# Side-chain swaps in a minibinder against a Jeongeupia protein

The target was the carrier domain-containing protein from Jeongeupia.

Target sequence: MDAVKTPSGQADNDQWELDEGIARFLGIVPNGGTFRLADVRQKAAAELKHLGDEIGGHFDAMDVHIPPAVQLSGGEAGEIVVTSEHAAKEAIEARLNADTRVLKMFKEVELLYEILRKAELRDTDRFKNQHFNLGLTSLGSIAFFTER

Starting binder: GKSMLEILQEIKDATRKAMKISLKALQSPWMEFLAAVQKLRKKAKGDEIIYLIDLNDIFSKVGDIASKKLTPKEFGEAMLKILDELEEVIKEFQ

A model of the two together, with the target as the first chain:
């Protein structure tokens, strides 16, 4: 199954070079100048859970109920935007954007999942039209991509 | 807690209500659906290899819905069809 994803045939598709600034921001220490996608997947899943727990704490403090699920995206200025219907949209945005720790965590999770998505779509040019979304659901947090 | 069958039924109920309203209303049951699918994929990989093949076909159909320009009714009907298929797979292995 996974061998089909490599029409380029490069074994180093499991090893990636990161921009130095991005690697430093994410706290990723390359082994021999590269990193493995499996390690990125593990870190992305762990950071997604941590971010979801932090946002969940804010929702609990605000008495925000799920369902309905909440979809979050990054705005042009680096802010968090609620991009789904929710009665508390403006309050959620105000609360989360006032928390610089959550903003950093959101960006970290976004970058990790963008690395994974770019790898998944590497034999296409579809990634240029993709953007990251975070869903807060009754079953936990999910990361997914939609087209611009 | 709730069983996966109970969760899927709640998602179906929410989908039926939202598909009569708008694509925006469908965002919530869609996200709950994606979370349920992800949870089932993790379980299939770790615990119950027997039904993995049936689930792979269903997971492909989830991606197809996301790539199409559908009306709220068409979107909801596609979701409900996949939810019914998931329920049948789960019932076979209880």
């Amino acid at each position: 199954m996974d061998a089909v994803k490599t029409p380029s045939g490069q074994a180093d598709n499991d090893q990636w070079e990161l921009d130095e600034g991005i690697a430093r921001f994410l706290g990723i220490v390359p082994n021999g100048g590269t990193f493995r996608l499996a390690d990125v997947r593990q870190k992305a899943a762990a950071e997604l859970k941590h971010l979801g727990d932090e946002i969940g704490g804010h929702f609990d403090a605000m008495d925000v109920h799920i369902p309905p699920a909440v979809q979050l995206s990054g705005g042009e200025a680096g802010e968090i935007v609620v991009t789904s219907e929710h009665a508390a949209k403006e309050a959620i945005e105000a609360r989360l954007n006032a928390d610089t720790r959550v903003l950093k965590m959101f960006k970290e999770v976004e970058l990790l999942y963008e690395i994974l998505r770019k790898a998944e779509l590497r034999d296409t040019d579809r990634f240029k039209n993709q953007h990251f979304n975070l869903g807060l659901t009754s079953l936990g947090s999910i990361a997914f991509f939609t087209e611009r | 807690g709730k069983s996966m069958l109970e969760i899927l039924q709640e998602i179906k109920d929410a989908t039926r209500k939202a598909m009569k309203i708008s694509l925006k209303a469908l965002q919530s049951p869609w996200m709950e659906f994606l979370a349920a699918v992800q949870k089932l994929r993790k379980k299939a990989k770790g615990d119950e290899i027997i039904y993995l093949i049936d689930l792979n076909d269903i997971f492909s159909k989830v991606g197809d819905i996301a790539s199409k320009k559908l009306t709220p009714k068409e979107f909801g009907e596609a979701m409900l069809k996949i939810l019914d298929e998931l329920e049948e797979v789960i019932k076979e292995f209880q």

All structures and binding effects here were computed, not measured, and could be mistaken.

## Step 1: S22K, A25K and E32N

Once S22K, A25K and E32N were made, the predicted interaction was badly undermined relative to the starting design, which remained the template.

The binder's Glu32, in helix 2, had rested against the target's Thr137 and Ser138, hydrogen-bonding to Ser138 and its backbone. Asparagine is shorter and uncharged, so it may have failed to keep those bonds. Binder Ser22 and Ala25 had only grazed target Glu85. The variant could not be placed reliably, leaving its contacts unknown.

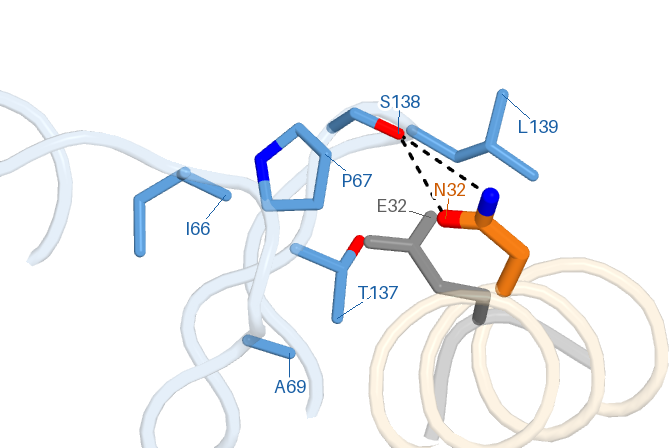
E32N near target Thr137, Ser138 and Leu139, with the old side chain gray, the new one orange and target residues blue. Each close-up shows one of several predicted models, with close polar atoms joined by dashes; a bond that most other predictions lack is treated as absent in the text.

## Step 2: D54A and G63H

With D54A and G63H, the binder was predicted to bind the target far more readily, and it became the template.

Both positions lay in the binder's helix 3, and neither had touched the target consistently. Ala54 still did not, but His63 hydrogen-bonded to the backbone of target Phe145, which glycine has no side chain to reach. Binder Trp30 also gained contact with target Phe144, and binder Gln38 with target Ile142. Replacing flexible glycine may have steadied the helix too, though neither swap was tested alone.

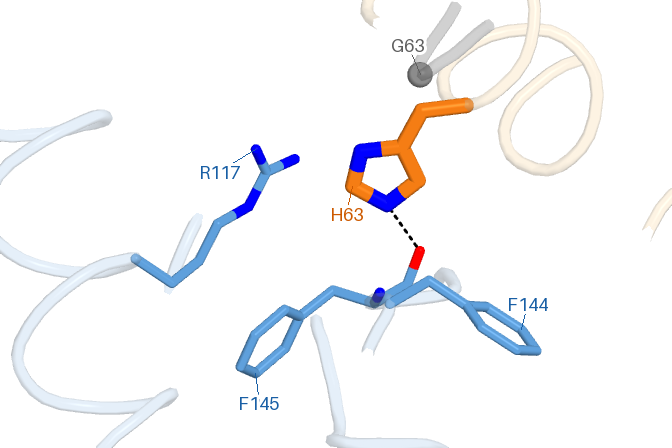
G63H near target Arg117, Phe144 and Phe145, with the old binder laid onto the new pose.

## Step 3: I7L, M31F and E32D

I7L, M31F and E32D, applied to the template, yielded a much looser predicted binder.

The binder's Met31 had nestled among target Ala69, Val70, Gln71 and Phe144, where a rigid ring might fit less well than a flexible chain. Aspartate kept the charge of binder Glu32 but shortened its reach toward target Ser138. In helix 1, leucine reshaped the side chain that had met target Leu139. No dependable pose emerged to distinguish these explanations.

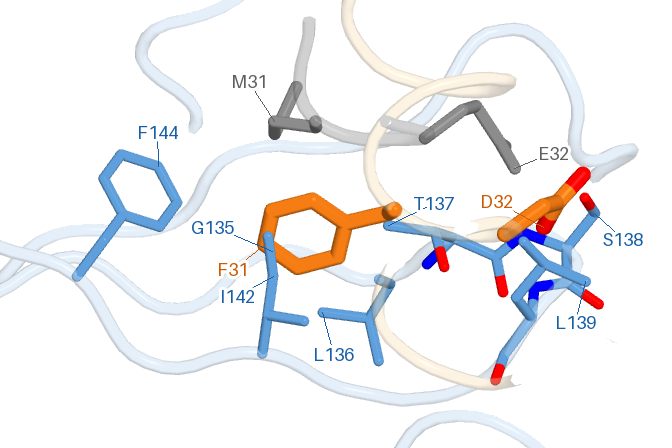
M31F and E32D, overlaid on the template's pose, near target Thr137, Ser138, Ile142 and Phe144.

## Step 4: L34F and A36K

Carrying L34F and A36K, the binder was severely impaired in predicted binding relative to the template.

In helix 2, binder Leu34 had leaned on target Phe144, while binder Ala36 had just brushed target Leu139. The ring may have crowded the first site, and lysine's charge may have been unwelcome beside the second. Both ideas remained guesses, as the variant's position was uncertain.

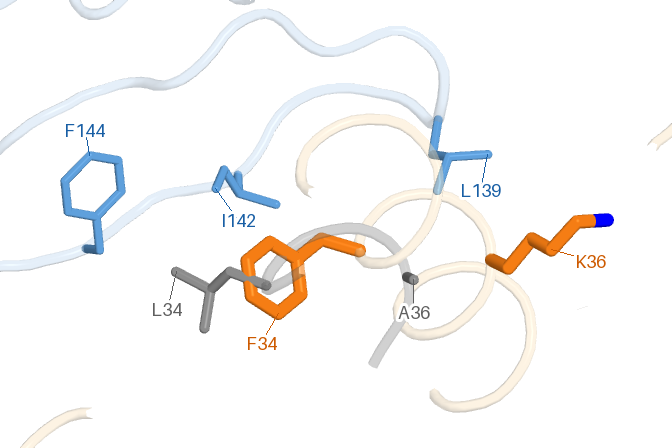
L34F and A36K, overlaid on the template's pose, near target Leu139, Ile142 and Phe144.

## Step 5: S28Y and E32L

S28Y and E32L, compared with the template, produced far looser predicted binding.

The binder's Ser28 had sat against target Pro68 and hydrogen-bonded to the backbone of Ala69. Bulky Tyr28 touched Ala69 without that bond. Binder Leu32, whose side chain cannot hydrogen-bond, met target Leu139 instead of Thr137 and Ser138.

The binder shifted, and its Met31 lost target Ala69 and Val70. A new salt bridge from binder Lys24 to target Glu85 and a contact from binder Ala35 to target Ile142 apparently could not compensate.

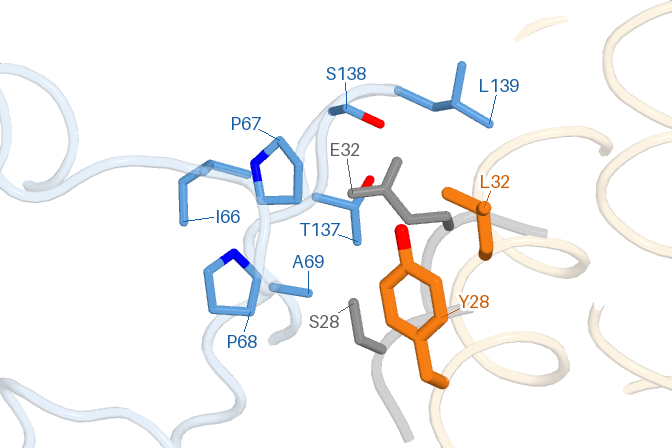
S28Y and E32L among target Pro68, Ala69, Thr137, Ser138 and Leu139.

## Step 6: K39V and H63F

Once K39V and H63F were introduced, the modelled interaction was greatly weakened.

Binder position 39, in helix 2, skimmed target Leu139 as either lysine or valine. Binder Phe63, lacking histidine's ring nitrogens, gave up the bond to target Phe145 and only grazed target Val4. The binder's Leu34 and Gln38 also lost target Phe144 and Ile142, respectively. The larger local change was at 63, but the two effects were not separated.

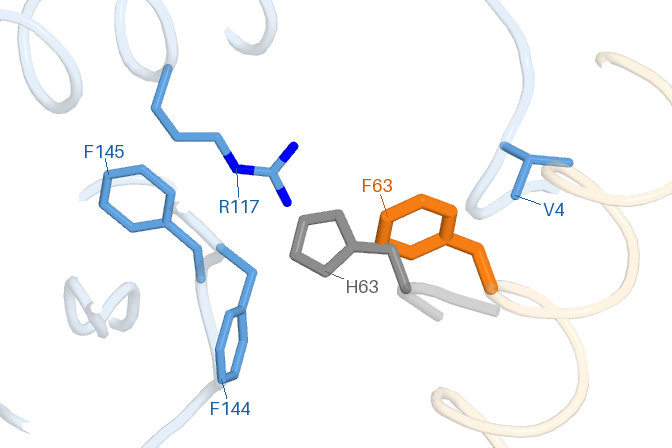
H63F with target Val4, Arg117, Phe144 and Phe145.

## Step 7: A25I, S28A and A35L

With A25I, S28A and A35L, the binder was expected to bind much less readily than the template.

Alanine at binder position 28 removed the hydroxyl suited to bonding with the backbone of target Ala69. Binder Ala35 had fitted against target Thr137, perhaps with too little room for leucine, and binder Ala25 had lain at the fringe near target Glu85. No trustworthy pose was found.

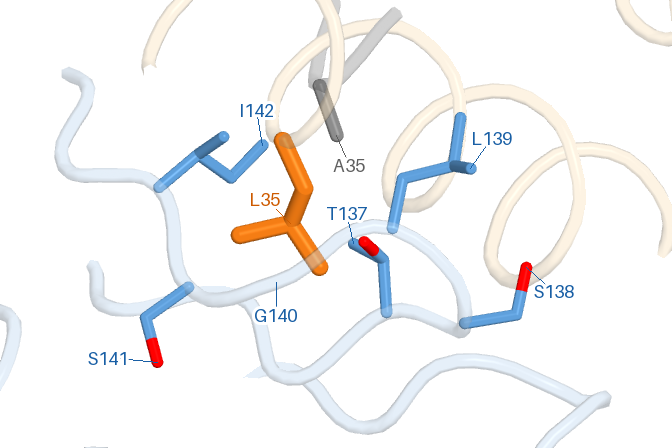
A35L, overlaid on the template's pose, near target Thr137, Leu139 and Ile142.

## Step 8: Q27D and H63F

Q27D and H63F, applied to the template, gave a far looser binder in the predictions.

The binder's Gln27, in helix 2, had hydrogen-bonded to target Gln71 and rested on Ser84. The shorter aspartate made only glancing contact with target Gln71, Thr83 and Ser84. Binder Phe63 found target Phe144 but made no bond to Phe145, and binder Gln38 lost target Ile142. The aromatic contact seemingly did not offset these losses.

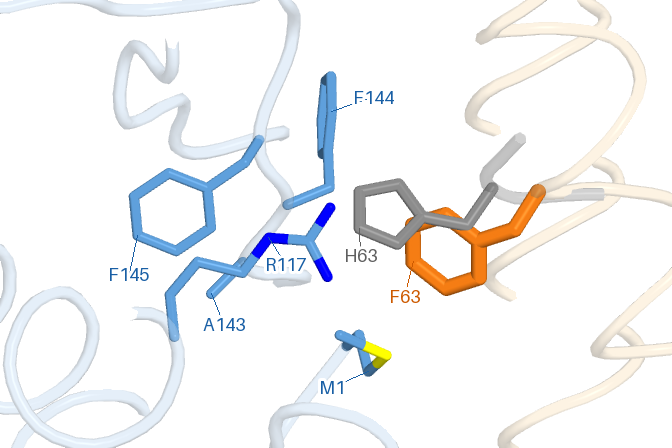
H63F beside target Arg117, Ala143, Phe144 and Phe145.

## Step 9: I7V and A25V

Carrying I7V and A25V, the binder fell far below the template in predicted binding.

Valine, a carbon smaller than isoleucine, did not maintain binder position 7's contact with target Leu139, and binder Val25 made no consistent contact either. The binder moved, gaining a salt bridge (Lys24) and a backbone hydrogen bond (Gln27) to target Glu85, while its Ser28 settled against target Ala69. However, binder Gln27, Trp30 and His63 lost their respective links to target Gln71, Phe144 and Phe145, which may have mattered more.

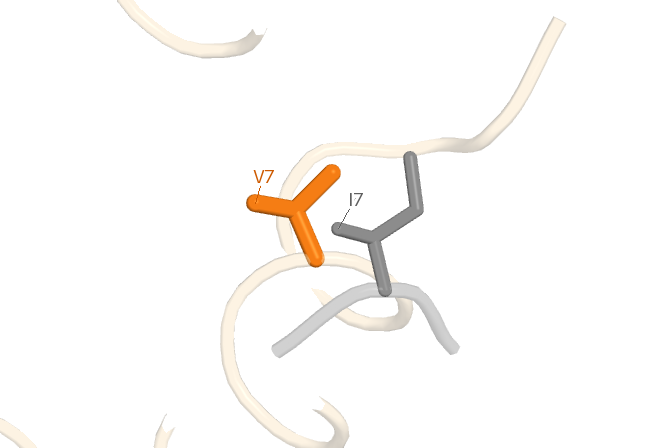
I7V, with the old binder laid onto the new pose and no target residue close enough to draw.

## Step 10: A35M and H63D

A35M and H63D, set against the template, produced much looser computed binding.

Methionine demanded extra space where binder Ala35 had met target Thr137. Aspartate put a short, negative side chain where binder His63 had bonded to the backbone of target Phe145. Either could have disturbed the fit, but the complex was too uncertain to tell.

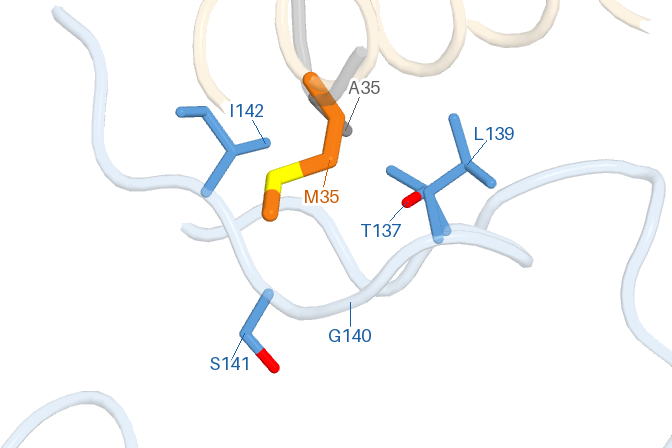
A35M near target Thr137, Leu139 and Ile142.

## Step 11: K24H and Q27I

Once K24H and Q27I were made, the predicted interaction was sharply undermined.

In the template, binder Lys24 lay against target Glu85, and binder Gln27 engaged target Gln71 and Ser84. The variant sat differently, with its His24 grazing target Ile22 and its Ile27 against target Phe25. Losing a long positive side chain and a hydrogen-bonding amide may have released this end of helix 2 from its polar partners.

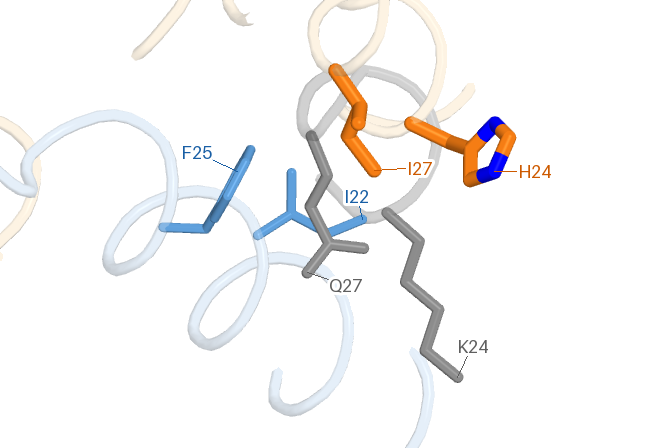
K24H and Q27I near target Ile22 and Phe25, with the old binder laid onto the new pose.

## Step 12: A35L and K39Y

With A35L and K39Y, the binder was predicted to engage the target far less readily.

These swaps added bulk on successive turns of helix 2, where binder Ala35 had touched target Thr137 and binder Lys39 had skirted target Leu139. No reliable pose was obtained. Every enlargement at 35 so far had accompanied a large drop, suggesting limited room, although each came with other swaps.

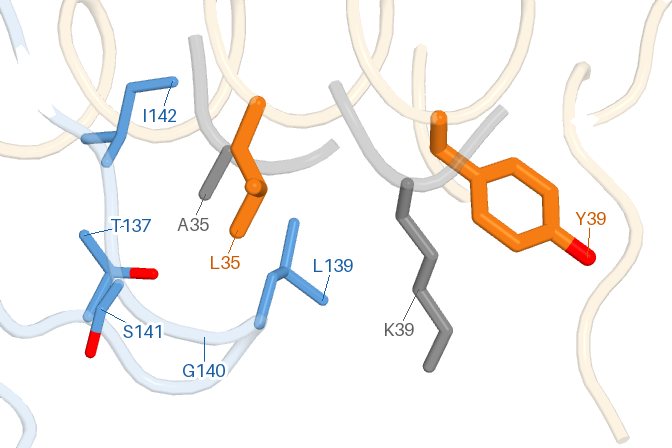
A35L and K39Y near target Thr137, Leu139 and Ile142.

## Step 13: M31Y and H63Y

M31Y and H63Y, applied to the template, yielded a much weaker predicted binder.

Like phenylalanine earlier, tyrosine may have been too broad for binder Met31's niche among target Ala69, Val70, Gln71 and Phe144. At binder position 63, its hydroxyl would sit farther out than the histidine nitrogen that could reach target Phe145. The prediction did not settle on a credible arrangement.

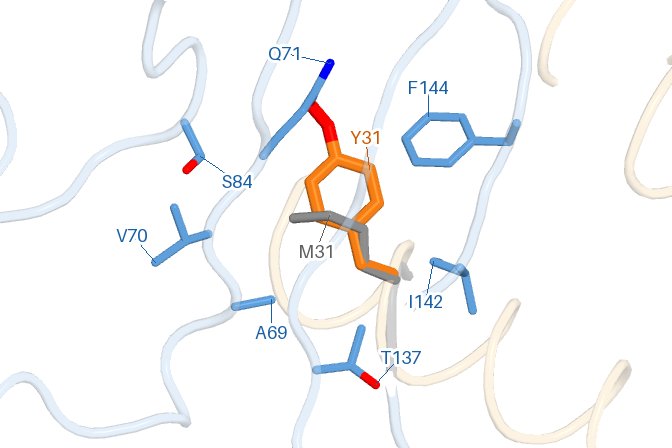
M31Y among target Ala69, Val70, Gln71, Ile142 and Phe144.

## Step 14: A25V and Q38L

Carrying A25V and Q38L, the binder was greatly impaired in modelled binding.

Binder Leu38, in helix 2, kept glutamine's contact with target Ile142, while binder Val25 lost alanine's faint touch on target Glu85. The pose shifted, separating binder Ile7, Gln27 and Trp30 from target Leu139, Gln71 and Phe144, respectively. A25V had also accompanied a shift in step 9, hinting that branched valine, a poorer helix former than alanine, was disruptive here.

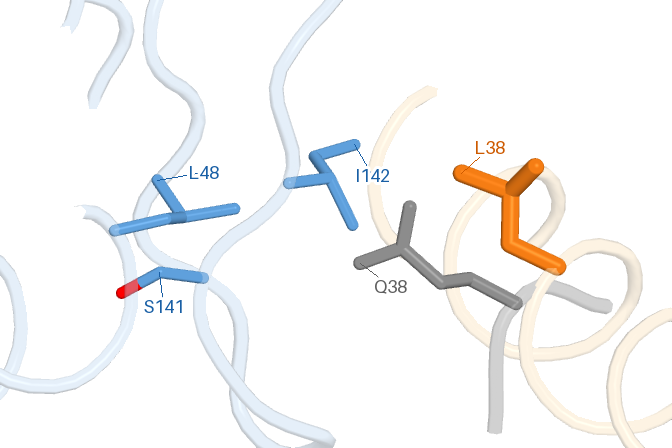
Q38L beside target Leu48, Ser141 and Ile142.

## Step 15: K39V, F59E and K68R

K39V, F59E and K68R, compared with the template, produced tighter predicted binding, and this variant became the new template.

The contacts did not explain the gain. Binder Val39 only brushed target Leu139, as lysine had. Binder positions 59, in helix 3, and 68, in a loop, had no lasting target contact before or after. Binder Leu34 even lost target Phe144, Gln38 lost target Ile142, and His63 lost its bond to target Phe145. The same losses had appeared in step 6, so they alone probably did not account for that step's drop.

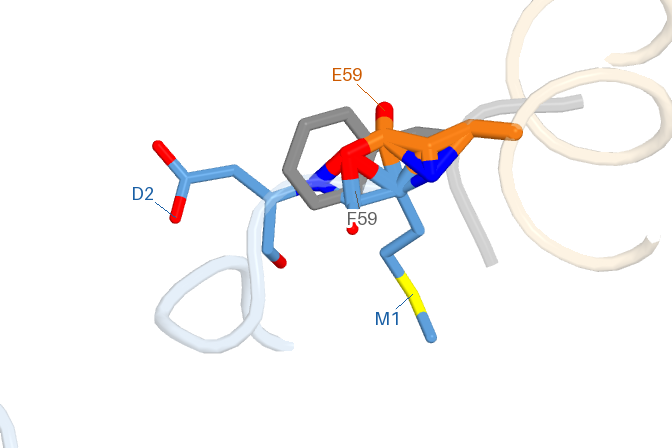
F59E with target Met1 and Asp2.

## Step 16: E32R, Q38K and S60G

Once E32R, Q38K and S60G were made in the new template, the predicted interaction was heavily undermined.

Arginine reversed the charge at binder position 32 and replaced an acceptor with a donor. The bonds to target Ser138 vanished, leaving light touches on target Pro67, Thr137, Ser138 and Leu139. Binder Met31 also lost target Val70. Binder position 38 grazed target Ile142 either way, and position 60 remained without steady contact, though glycine may have loosened helix 3.

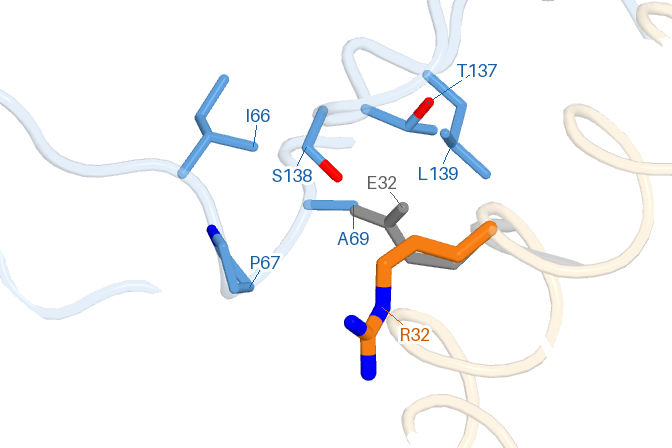
E32R near target Pro67, Thr137, Ser138 and Leu139.

## Step 17: Q27L, M31T and E32H

With Q27L, M31T and E32H, the binder was expected to bind far less readily than the template.

On the binder, Leu27 lacked the amide that had bonded to target Gln71, and His32 lacked the carboxylate that had held target Ser138. Thr31 was probably too short to span methionine's site, from target Ala69 to Ile142 and Phe144. The variant had no convincing pose.

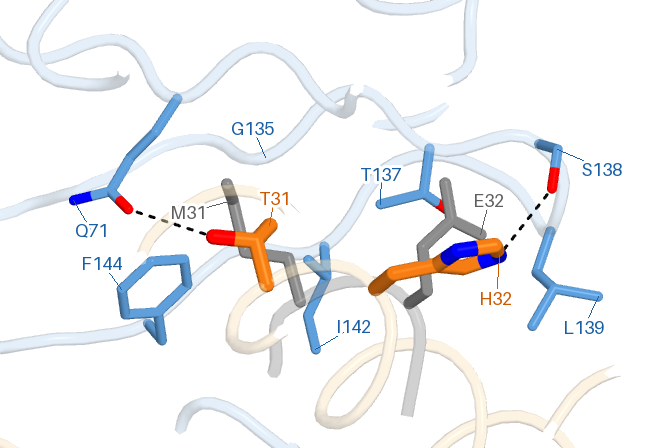
M31T and E32H near target Gln71, Thr137, Ser138, Ile142 and Phe144.

## What the predictions favored

The best design came from step 15 and carried K39V, D54A, F59E, G63H and K68R. Its predicted binding was far better than the start's, and its interface was modelled with confidence.

Final binder: GKSMLEILQEIKDATRKAMKISLKALQSPWMEFLAAVQVLRKKAKGDEIIYLIALNDIESKVHDIASRKLTPKEFGEAMLKILDELEEVIKEFQ

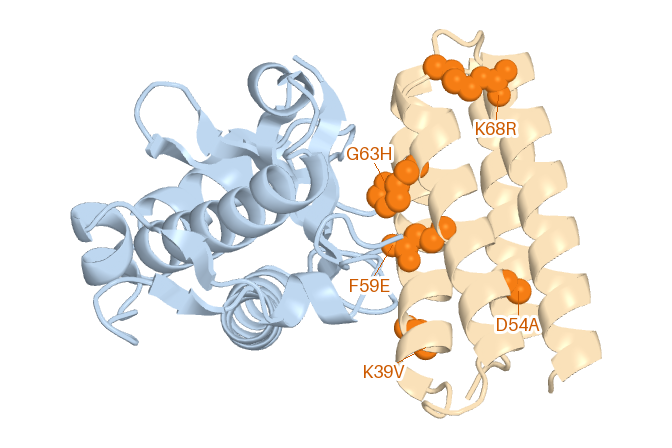
The final complex, with the target pale blue, the binder pale orange and side chains that differ from the start as orange spheres.

Binder helix 2 carried most of the interface. At its center, the predictions favored a flexible, nonpolar Met31 against target Ala69, Val70, Gln71, Ile142 and Phe144. Nonpolar neighbors completed the patch: binder Trp30 on target Phe144, Leu34 on target Ile142, a small Ala35 against target Thr137 and Leu139, and helix 1's Ile7 on that same leucine.

Around this patch, they favored polar side chains of the right reach: binder Glu32 bonding to target Ser138, a compact Ser28 to the backbone of target Ala69, and Gln27 to target Gln71. Binder Lys24 lay along target Ser84 and Glu85 and bonded to the backbone of Thr83. Histidine was favored at binder position 63, although its bond did not persist.

Swaps always came in groups, so individual preferences remain inferences. The predictions argued against rings or threonine at binder position 31, extra bulk at 25 or 35, and replacing the hydrogen-bonding side chains at 27, 28 and 32. They favored keeping that face intact and varying positions at its edge or beyond.